# Reading an antibody interface on a DUF3870 protein

The target is a DUF3870 domain-containing protein from Clostridiaceae. Its site is mostly helical, bordered by a patch of strand residues and a loop near the C-terminus.

Target sequence: MKRNKIFVSGYAKLPGGITATEVYTEIAMTAVLDRVTGKIYEIECTLVTNTAREYIKKLLAGRNIKDIDDMVKDIADNYFGIAKKAIIASLTNCYERYILITKSGNEDK

The binder is an antibody Fv, and its heavy and light chains are each numbered sequentially.

Starting design: VH: QVQLVQSGAEVKKPGASVKVSCKASGYTFTDYAMHWVRQAPGQGLEWMGYIDPDDGETKYAQNFQDRVTMTRDTSISTAYMELSRLRSDDTAVYYCARTKNDYQLLGPLLYWGQGTTVTVSS VL: DIVMSQSPSSLSASVGDRVTITCKSSQSIYDSLYGLNALAWYQQKPGKSPKLLIYWWAILASGVPDRFSGSGSGTDFTLTISSLQPEDFATYYCQQWLDLTTFGQGTKLEIK

Co-folded model of the target and the binder:
Amino acid sequence: MKRNKIFVSGYAKLPGGITATEVYTEIAMTAVLDRVTGKIYEIECTLVTNTAREYIKKLLAGRNIKDIDDMVKDIADNYFGIAKKAIIASLTNCYERYILITKSGNEDK
Amino acid sequence: QVQLVQSGAEVKKPGASVKVSCKASGYTFTDYAMHWVRQAPGQGLEWMGYIDPDDGETKYAQNFQDRVTMTRDTSISTAYMELSRLRSDDTAVYYCARTKNDYQLLGPLLYWGQGTTVTVSS
Amino acid sequence: DIVMSQSPSSLSASVGDRVTITCKSSQSIYDSLYGLNALAWYQQKPGKSPKLLIYWWAILASGVPDRFSGSGSGTDFTLTISSLQPEDFATYYCQQWLDLTTFGQGTKLEIK
């Protein structure tokens, strides 16, 4: 049986972690997606607290990465932590990588 | 629908200042960086800088650093670009342009204003 | 500053032709955080504002015809129009945003 599930990661910087003399603080959004449909089977974000991680996981799991605008809007409207922009950026980076992965596979044909 | 509507054409003398406005609608103004790009007649696009409307942070291209000021008024969703000590080679169309995504201050520019012609002549 | 050099400065082509326009950066514009090249392509018609065609070097912007495509890596990037249409007469610009932002000088495409 061929595997349609793929692992995709997206990254973004957290606020206040950017200087020439500091180690960047990054957030990772990691997802297991269906290569063909874009269905999100699993998704997780490297937030500090379990409440934040579980909230984002429950908001996004079972949705579709192709519905990025709707997911971004839901995060923007309902997540009021300091990492909001970083969460959105890391999720959007997952979307961008997914689009390029599927475009590259199509172009091989 | 996202729109960026700029102020009207300006005619200025060398040494004067010009302030161009860019009124945004159809989105949350403070969520996206606003860039300014100019184009002299028959020439290419020249980036001038950006402002983050959320906190007013700016970054300017080196050759405009000492003459440009970018500001915003969040109560009316309007960005401003002021260029001082004008020279004849500042004659150009000045565009405001919004980033595609709210997570980057620098990125692709998806929505553009209609442009403001500034003519500097004696 | 990262300098973006486009070639050719101008070209003429016929409807139906495959056209390529190149953009070369003075240094790598690969963004290691996002894993993508920080490059966009714009189309500008006379008297009009620029229109975003392609971003992250290869992603087609919404509403842009699929005859437009972007490719490249490192410092060398290409915009391709697979079958030129009359409405594609315009000037094309590349843009980098890895270190501030700079545009290429433009490529004027004329249709015979």
């Amino acid at each position: 049986m061929k595997r349609n599930k793929i692992f995709v990661s997206g990254y973004a910087k957290l606020p206040g972690g950017i200087t020439a003399t500091e180690v960047y603080t990054e957030i990772a959004m990691t997802a297991v997606l269906d290569r063909v449909t874009g269905k999100i089977y699993e998704i997780e974000c490297t937030l500090v607290t379990n409440t934040a991680r579980e909230y984002i996981k429950k908001l996004l799991a079972g949705r579709n990465i192709k519905d990025i605008d709707d997911m971004v809007k839901d995060i923007a409207d309902n997540y009021f932590g300091i990492a909001k922009k970083a969460i959105i950026a890391s999720l959007t980076n997952c979307y961008e990588r997914y689009i390029l992965i599927t475009k590259s596979g199509n172009e091989d044909k | 629908q996202v729109q960026l509507v700029q102020s009207g054409a300006e005619v200025k003398k060398p040494g004067a200042s010009v302030k161009v406005s860019c009124k945004a609608s159809g989105y949350t103004f403070t969520d996206y960086a606003m860039h300014w790009v100019r184009q002299a007649p028959g020439q290419g696009l020249e980036w001038m800088g950006y402002i983050d409307p959320d906190d007013g942070e700016t970054k300017y291209a080196q050759n405009f650093q000492d003459r440009v000021t970018m500001t915003r008024d969040t109560s009316i969703s309007t960005a401003y670009m002021e260029l001082s000590r004008l020279r004849s080679d500042d004659t150009a169309v000045y565009y405001c342009a919004r980033t595609k995504n709210d997570y980057q201050l620098l990125g692709p520019l998806l929505y553009w204003g209609q442009g403001t012609t500034v003519t500097v002549s004696s | 500053d990262i300098v973006m050099s486009q070639s050719p400065s101008s070209l003429s082509a016929s409807v139906g032709d495959r056209v390529t326009i190149t953009c070369k950066s003075s240094q790598s514009i690969y963004d290691s955080l996002y894993g993508l090249n920080a490059l966009a392509w714009y189309q500008q018609k006379p008297g009009k504002s620029p229109k975003l065609l392609i971003y992250w070097w290869a992603i087609l912007a919404s509403g842009v015809p699929d005859r437009f495509s972007g490719s490249g890596s490192g410092t060398d990037f290409t915009l391709t129009i697979s079958s030129l249409q009359p409405e594609d007469f315009a000037t094309y610009y590349c843009q980098q945003w890895l270190d501030l932002t700079t545009f290429g000088q433009g490529t004027k495409l004329e249709i015979k």

The structures and the effects on binding are all computational predictions, with no measurement behind them. Each design is compared with the best one so far, called the working design.

## Heavy CDR-H1 and CDR-H2

Is heavy D31Y/D54E good or bad for binding? Good, by prediction. Heavy D31 only grazes target K85, whereas the tyrosine rests on target A76 and hydrogen bonds to its backbone and to target D77. Heavy D54 has no steady partner, but the longer glutamate forms a salt bridge with target K85.

CDR-H3 also rearranges: heavy Y103 leaves target A89, T92 and E96 and meets K84, while heavy N101 hydrogen bonds to target E96 and heavy D102 meets target V72. Neither mutation can take sole credit, and both enter the working design.

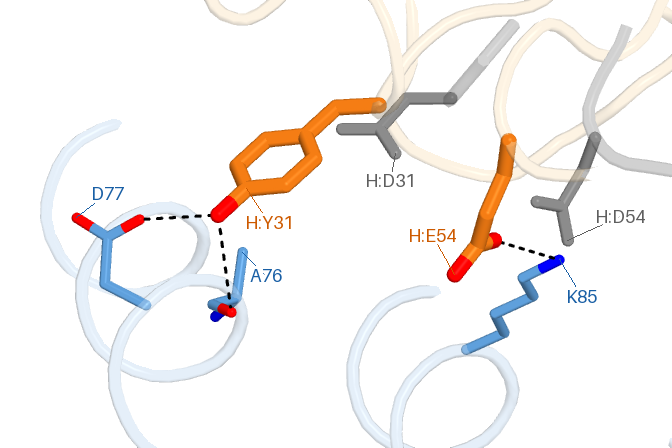
Heavy D31Y/D54E beside target A76, D77 and K85, with old side chains gray, new ones orange and target residues blue. Each close-up shows one of several predicted models, with close polar atoms joined by dashes; the text follows the consensus of the predictions, so the two can differ.

## The heavy chain against the helices

Does heavy D102P, in CDR-H3, give tighter binding than the working design? Yes, the computed binding is tighter, and the proline is kept. Both side chains lie against target V72, although heavy Y103 now lets go of target K84 and light L36 of target E96. A nonpolar ring probably suits valine better than a carboxylate does, and it may also stiffen the loop.

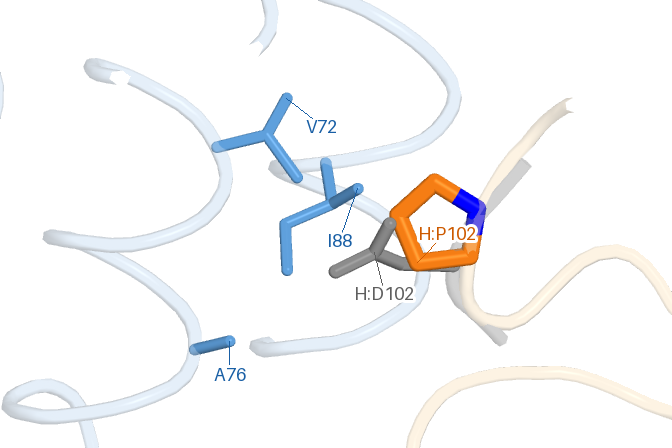
Heavy D102P with target V72, A76 and I88.

How would binding shift if the next residue took on heavy Y103R? It would likely weaken a great deal, so the tyrosine stays. Its ring sits against target A76, K85 and I88, whereas arginine meets target P15, K85 and A89 in a shifted pose. A flexible, positive side chain seems a poor substitute for a ring among nonpolar groups and a lysine.

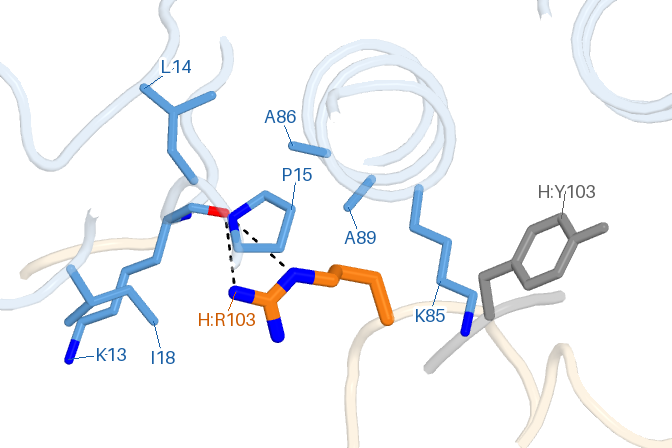
Heavy Y103R with target residues including P15, K85 and A89.

True or false: heavy Q104E makes this a weaker binder. True, according to the prediction, and it is set aside. The glutamine brushes target A89 and T92; the glutamate brushes only A89, though heavy Y103 regains target K84. The two side chains have nearly the same shape, so the cost may come from placing a charge where nothing offsets it.

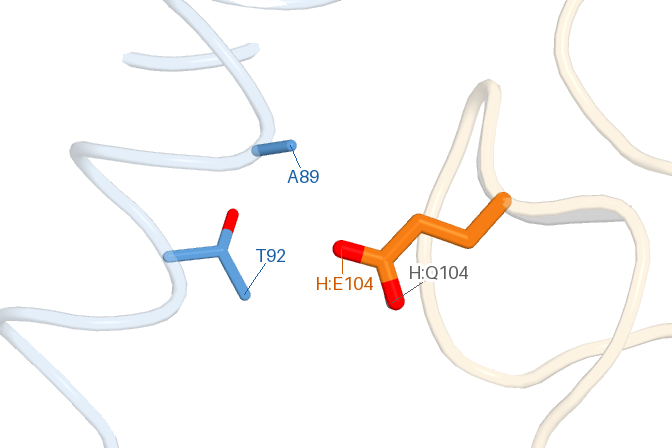
Heavy Q104E near target A89 and T92.

What's the verdict on heavy Y31G, back in CDR-H1? Indifferent: predicted binding shows no real change. Glycine gives up the packing on target A76 and the hydrogen bond to target D77, and heavy P102 slips off target V72. These losses don't explain an even result, which warns us that a visible contact may contribute little. The working design keeps its tyrosine.

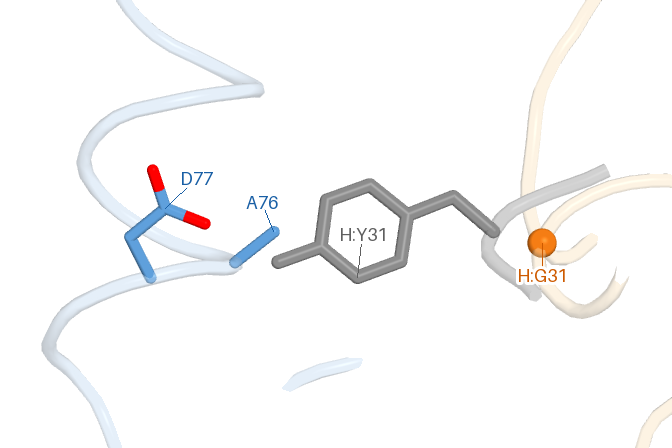
Heavy Y31G beside target A76 and D77.

## Light CDR-L1 and CDR-L2

Does light L36S/L60F, with a mutation in each loop, weaken or strengthen binding? It sharply weakens the modelled binding, and neither mutation is kept. Light L36 skims target N93, E96 and L100, while serine finds no lasting contact. Light F60 preserves the leucine's backbone hydrogen bond with target G105 and its packing on N106, and also leans on G105.

Elsewhere, light Y55 gains target E96 and light I59 gains target E107, so the contacts alone hardly account for the drop. Lost nonpolar support in CDR-L1 or added bulk in CDR-L2 could be responsible.

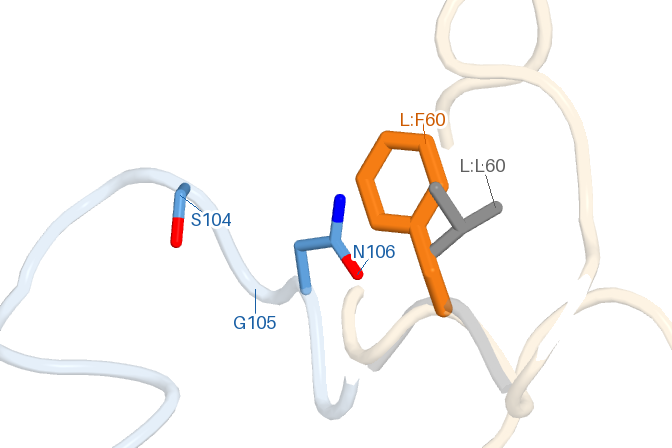
Light L60F alongside target S104, G105 and N106.

Good or bad for binding: light Y34K, in CDR-L1? The prediction is good, and the lysine joins the working design. Both residues pack against target N93 and use their backbone to hydrogen bond to target N93 and R97, so the local contacts offer no explanation. Farther away, heavy D52 gains a salt bridge with target K85, light L36 returns to target E96, and heavy N101 loses its hydrogen bond to that glutamate. The benefit may be indirect.

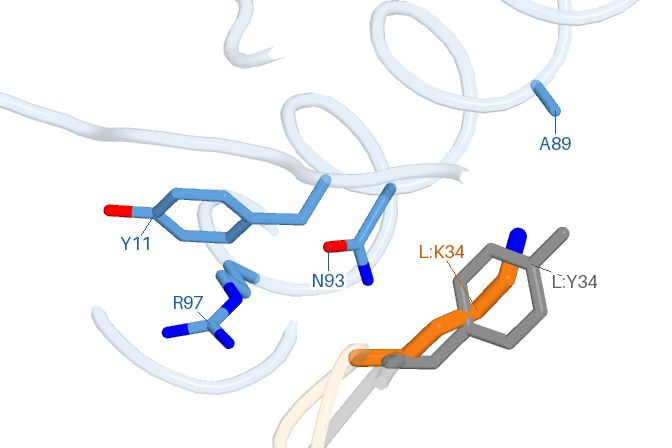
Light Y34K with target Y11, A89, N93 and R97.

## The strand patch and the neighboring helices

Does the variant with heavy N101G and light L33G bind more tightly than the working design? No, it is predicted to bind far less tightly and is dropped. Heavy N101 rests on target T92, a contact glycine cannot sustain. Light L33 covers target Y11, A12, K13 and E26 on the strands, while glycine merely grazes target Y11, E26 and N93. Heavy Q104 also loses target A89. Missing side chains and looser loops could both hurt, but we cannot divide the blame between the mutations.

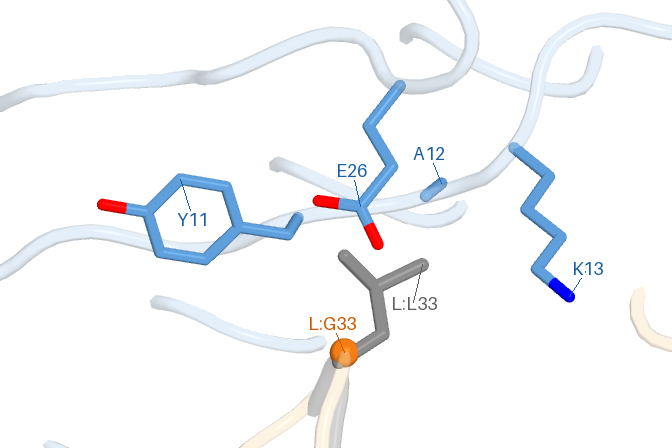
Light L33G facing target Y11, A12, K13 and E26.

How would binding shift with heavy Y103I? It is expected to fall steeply, so the tyrosine remains against target A76, K85 and I88. The isoleucine variant cannot be placed reliably on the target, leaving no new contacts to interpret. Taken with the arginine result, this suggests that the position needs a broad, flat ring and that hydrophobicity alone is insufficient.

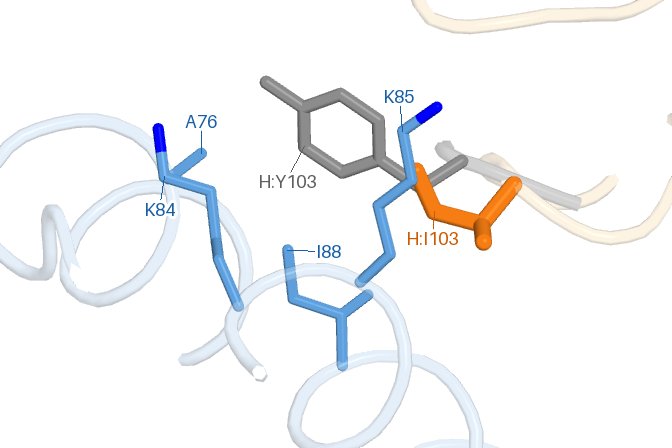
Heavy Y103I with target A76, K84, K85 and I88.

True or false: heavy Y103S together with light L33V makes a weaker binder. True, and the computed loss is large, so both are discarded. Serine still reaches target K85 and I88 but loses A76, and heavy Q104 comes off target A89. Valine touches the same strand residues as leucine. The missing ring is the natural suspect, although the shorter valine may also fit less snugly.

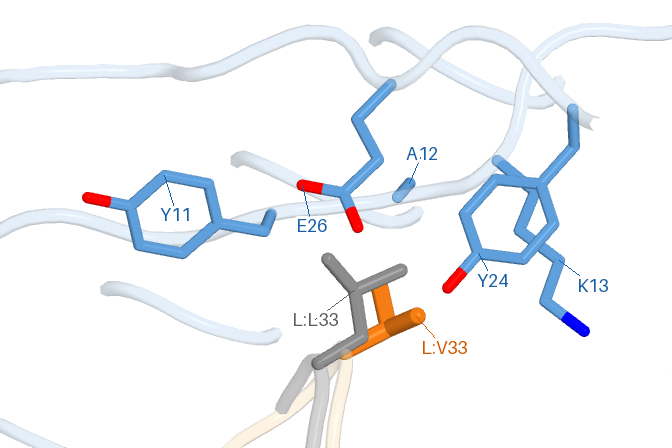
Light L33V with target Y11, A12, K13, Y24 and E26.

What's the binding verdict on heavy Y31L/Q104L? Unfavorable: predicted binding is weaker, and the working design stands. Heavy L31 keeps the tyrosine's contact with target A76 but cannot hydrogen bond to target D77. Heavy L104 lies on target A89, as the glutamine does. Since glycine is tolerated at heavy position 31, losing the glutamine's amide may matter more, though this pair does not isolate it.

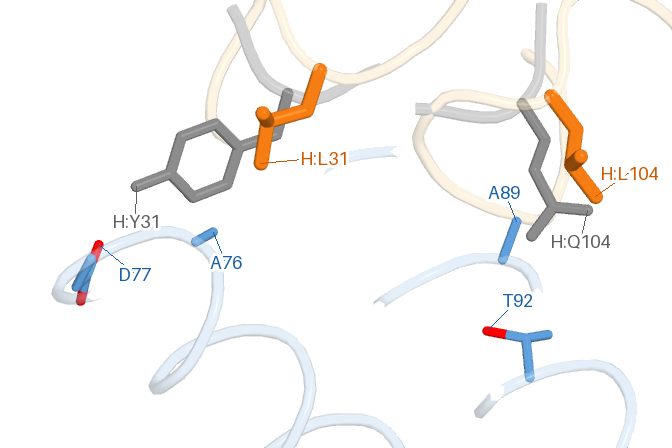
Heavy Y31L/Q104L with target A76, D77, A89 and T92.

## The light chain along the C-terminal helix

Does light I59L, in CDR-L2, weaken or strengthen binding? It weakens it in the prediction, so isoleucine stays. Leucine retains the packing on target E96 and L100 and even adds I99. However, light S62 loses its hydrogen bonds to target E107 and D108. Moving the side chain's branch point may nudge this stretch of the binder away from the target's loop.

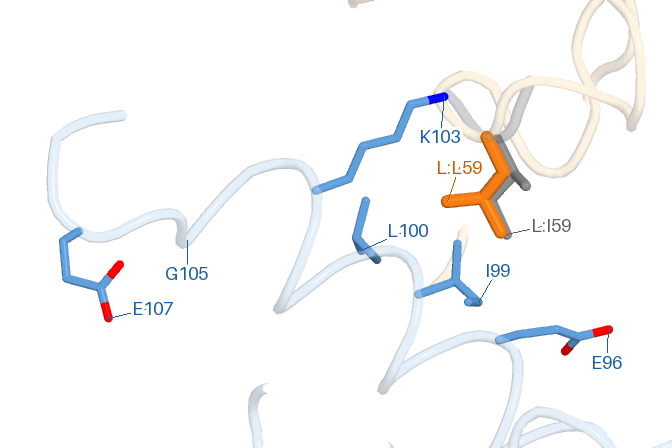
Light I59L with target residues including E96, I99, L100 and E107.

Is light G35W, in CDR-L1, good or bad for binding? Neither: modelled binding is about the same, and glycine is retained. Tryptophan turns a glancing touch on target R97 into real packing, but the backbone of light K34 loses its hydrogen bond to that arginine. The gain and the loss may cancel.

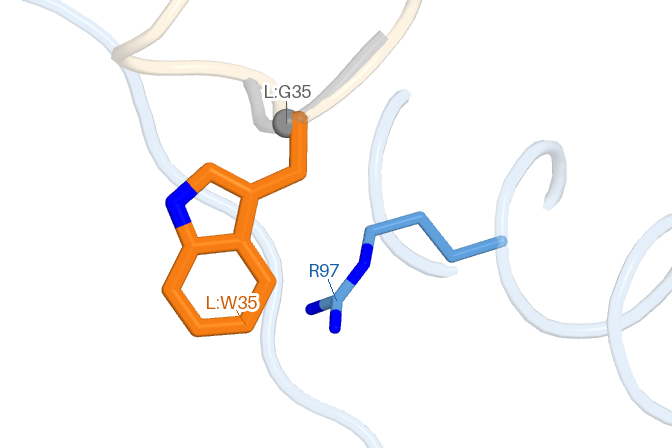
Light G35W next to target R97.

## CDR-H3 and the light loops beside it

Does heavy K100R/N101Y bind more tightly than the working design? Yes, it is predicted to, and both mutations are carried forward. Arginine keeps the lysine's salt bridge with target E107 and adds another with target D69, plausibly because its broad charged group can serve both acids. Tyrosine takes over the asparagine's packing on target T92.

New hydrogen bonds link heavy Q104 to target T92, light K34 to the backbone of target A89, and the backbones of light L60 and target E107. Heavy D52 loses its bridge to target K85. The credit belongs to the pair.

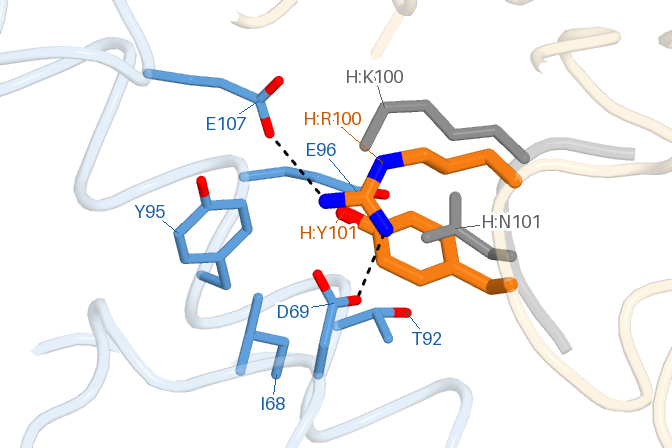
Heavy K100R/N101Y with target I68, D69, T92, Y95, E96 and E107.

How would binding shift with light L33F/A58T? By prediction it would weaken, so neither is adopted. Of the leucine's partners, target Y11, A12, K13 and E26, phenylalanine holds only K13. In CDR-L2, alanine and threonine both just skim target L100 and G105, but neighboring light W57 loses its packing on L100. Gains elsewhere, including salt bridges from light K34 to target E96 and heavy D52 to target K85, evidently fail to compensate. The ring may fit the strands poorly, or threonine may disturb its loop.

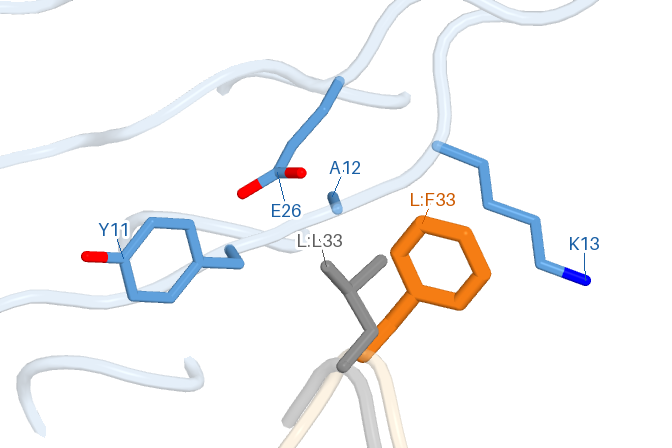
Light L33F with target Y11, A12, K13 and E26.

True or false: heavy Y101G/L105P weakens binding. True, with a large predicted loss, and the pair is rejected. Glycine forfeits the packing on target T92, while neither leucine nor proline at heavy position 105 has a steady target contact. Heavy R100 loses its bridges to target D69 and E107, and heavy Y103 loses target A76, although light I59 picks up target I99. Freeing the backbone in one place and constraining it in another probably distorts CDR-H3.

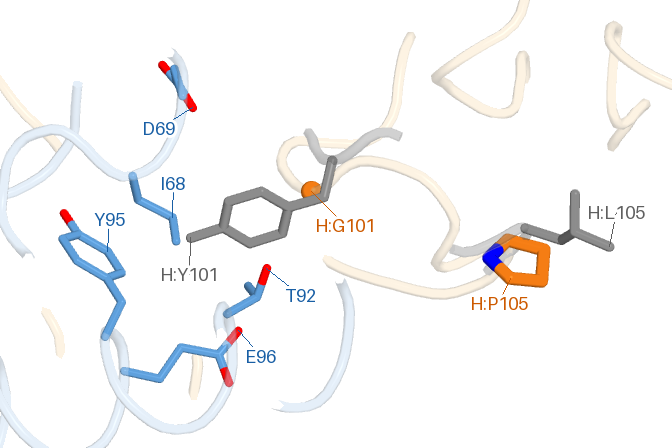
Heavy Y101G/L105P with target I68, D69, T92, Y95 and E96.

## The whole interface

The best design of the series carries heavy D31Y/D54E/K100R/N101Y/D102P and light Y34K. It ranks far above the start in predicted binding, and its interface is modelled with confidence.

Final design: VH: QVQLVQSGAEVKKPGASVKVSCKASGYTFTYYAMHWVRQAPGQGLEWMGYIDPEDGETKYAQNFQDRVTMTRDTSISTAYMELSRLRSDDTAVYYCARTRYPYQLLGPLLYWGQGTTVTVSS VL: DIVMSQSPSSLSASVGDRVTITCKSSQSIYDSLKGLNALAWYQQKPGKSPKLLIYWWAILASGVPDRFSGSGSGTDFTLTISSLQPEDFATYYCQQWLDLTTFGQGTKLEIK

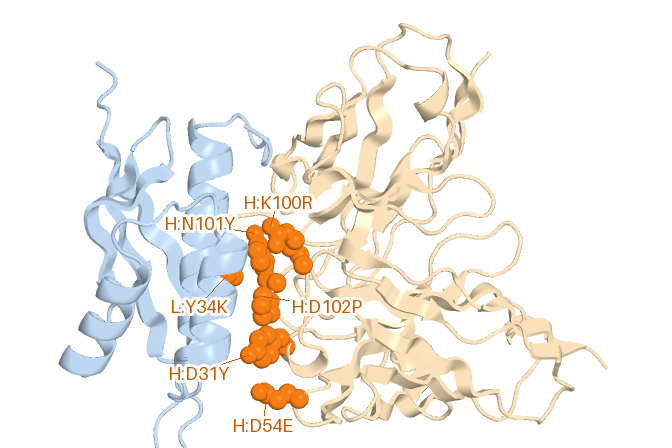
The whole final complex, with the target pale blue, the binder pale orange and side chains that differ from the start as orange spheres.

So what does this target want? On the helices, the predictions favor a well-shaped CDR-H3, above all an aromatic heavy Y103 against target A76, K84, K85 and I88. Beside it they prefer nonpolar heavy P102 on target V72 and the neutral amide of heavy Q104 at target A89 and T92. Positive heavy R100 between target D69 and E107 is favored together with heavy Y101 on target T92. Acidic heavy E54 near target K85 is likewise favored as part of a pair, although its partner, heavy Y31, appears dispensable.

In the light chain, the favored designs keep a medium aliphatic L33 on the target's strands, K34 beside target N93, and beta-branched I59 against target E96 and L100. Light L36, W56 and W57 line that same helix, while light L60, S62 and G63 hydrogen bond to the target's C-terminal loop.

The predictions argue against replacing the ring of heavy Y103, putting an acid at heavy position 104, or exchanging light I59 for leucine. They also disfavor the combinations that put glycine at heavy position 101, resize light L33, or pair light L36S with L60F.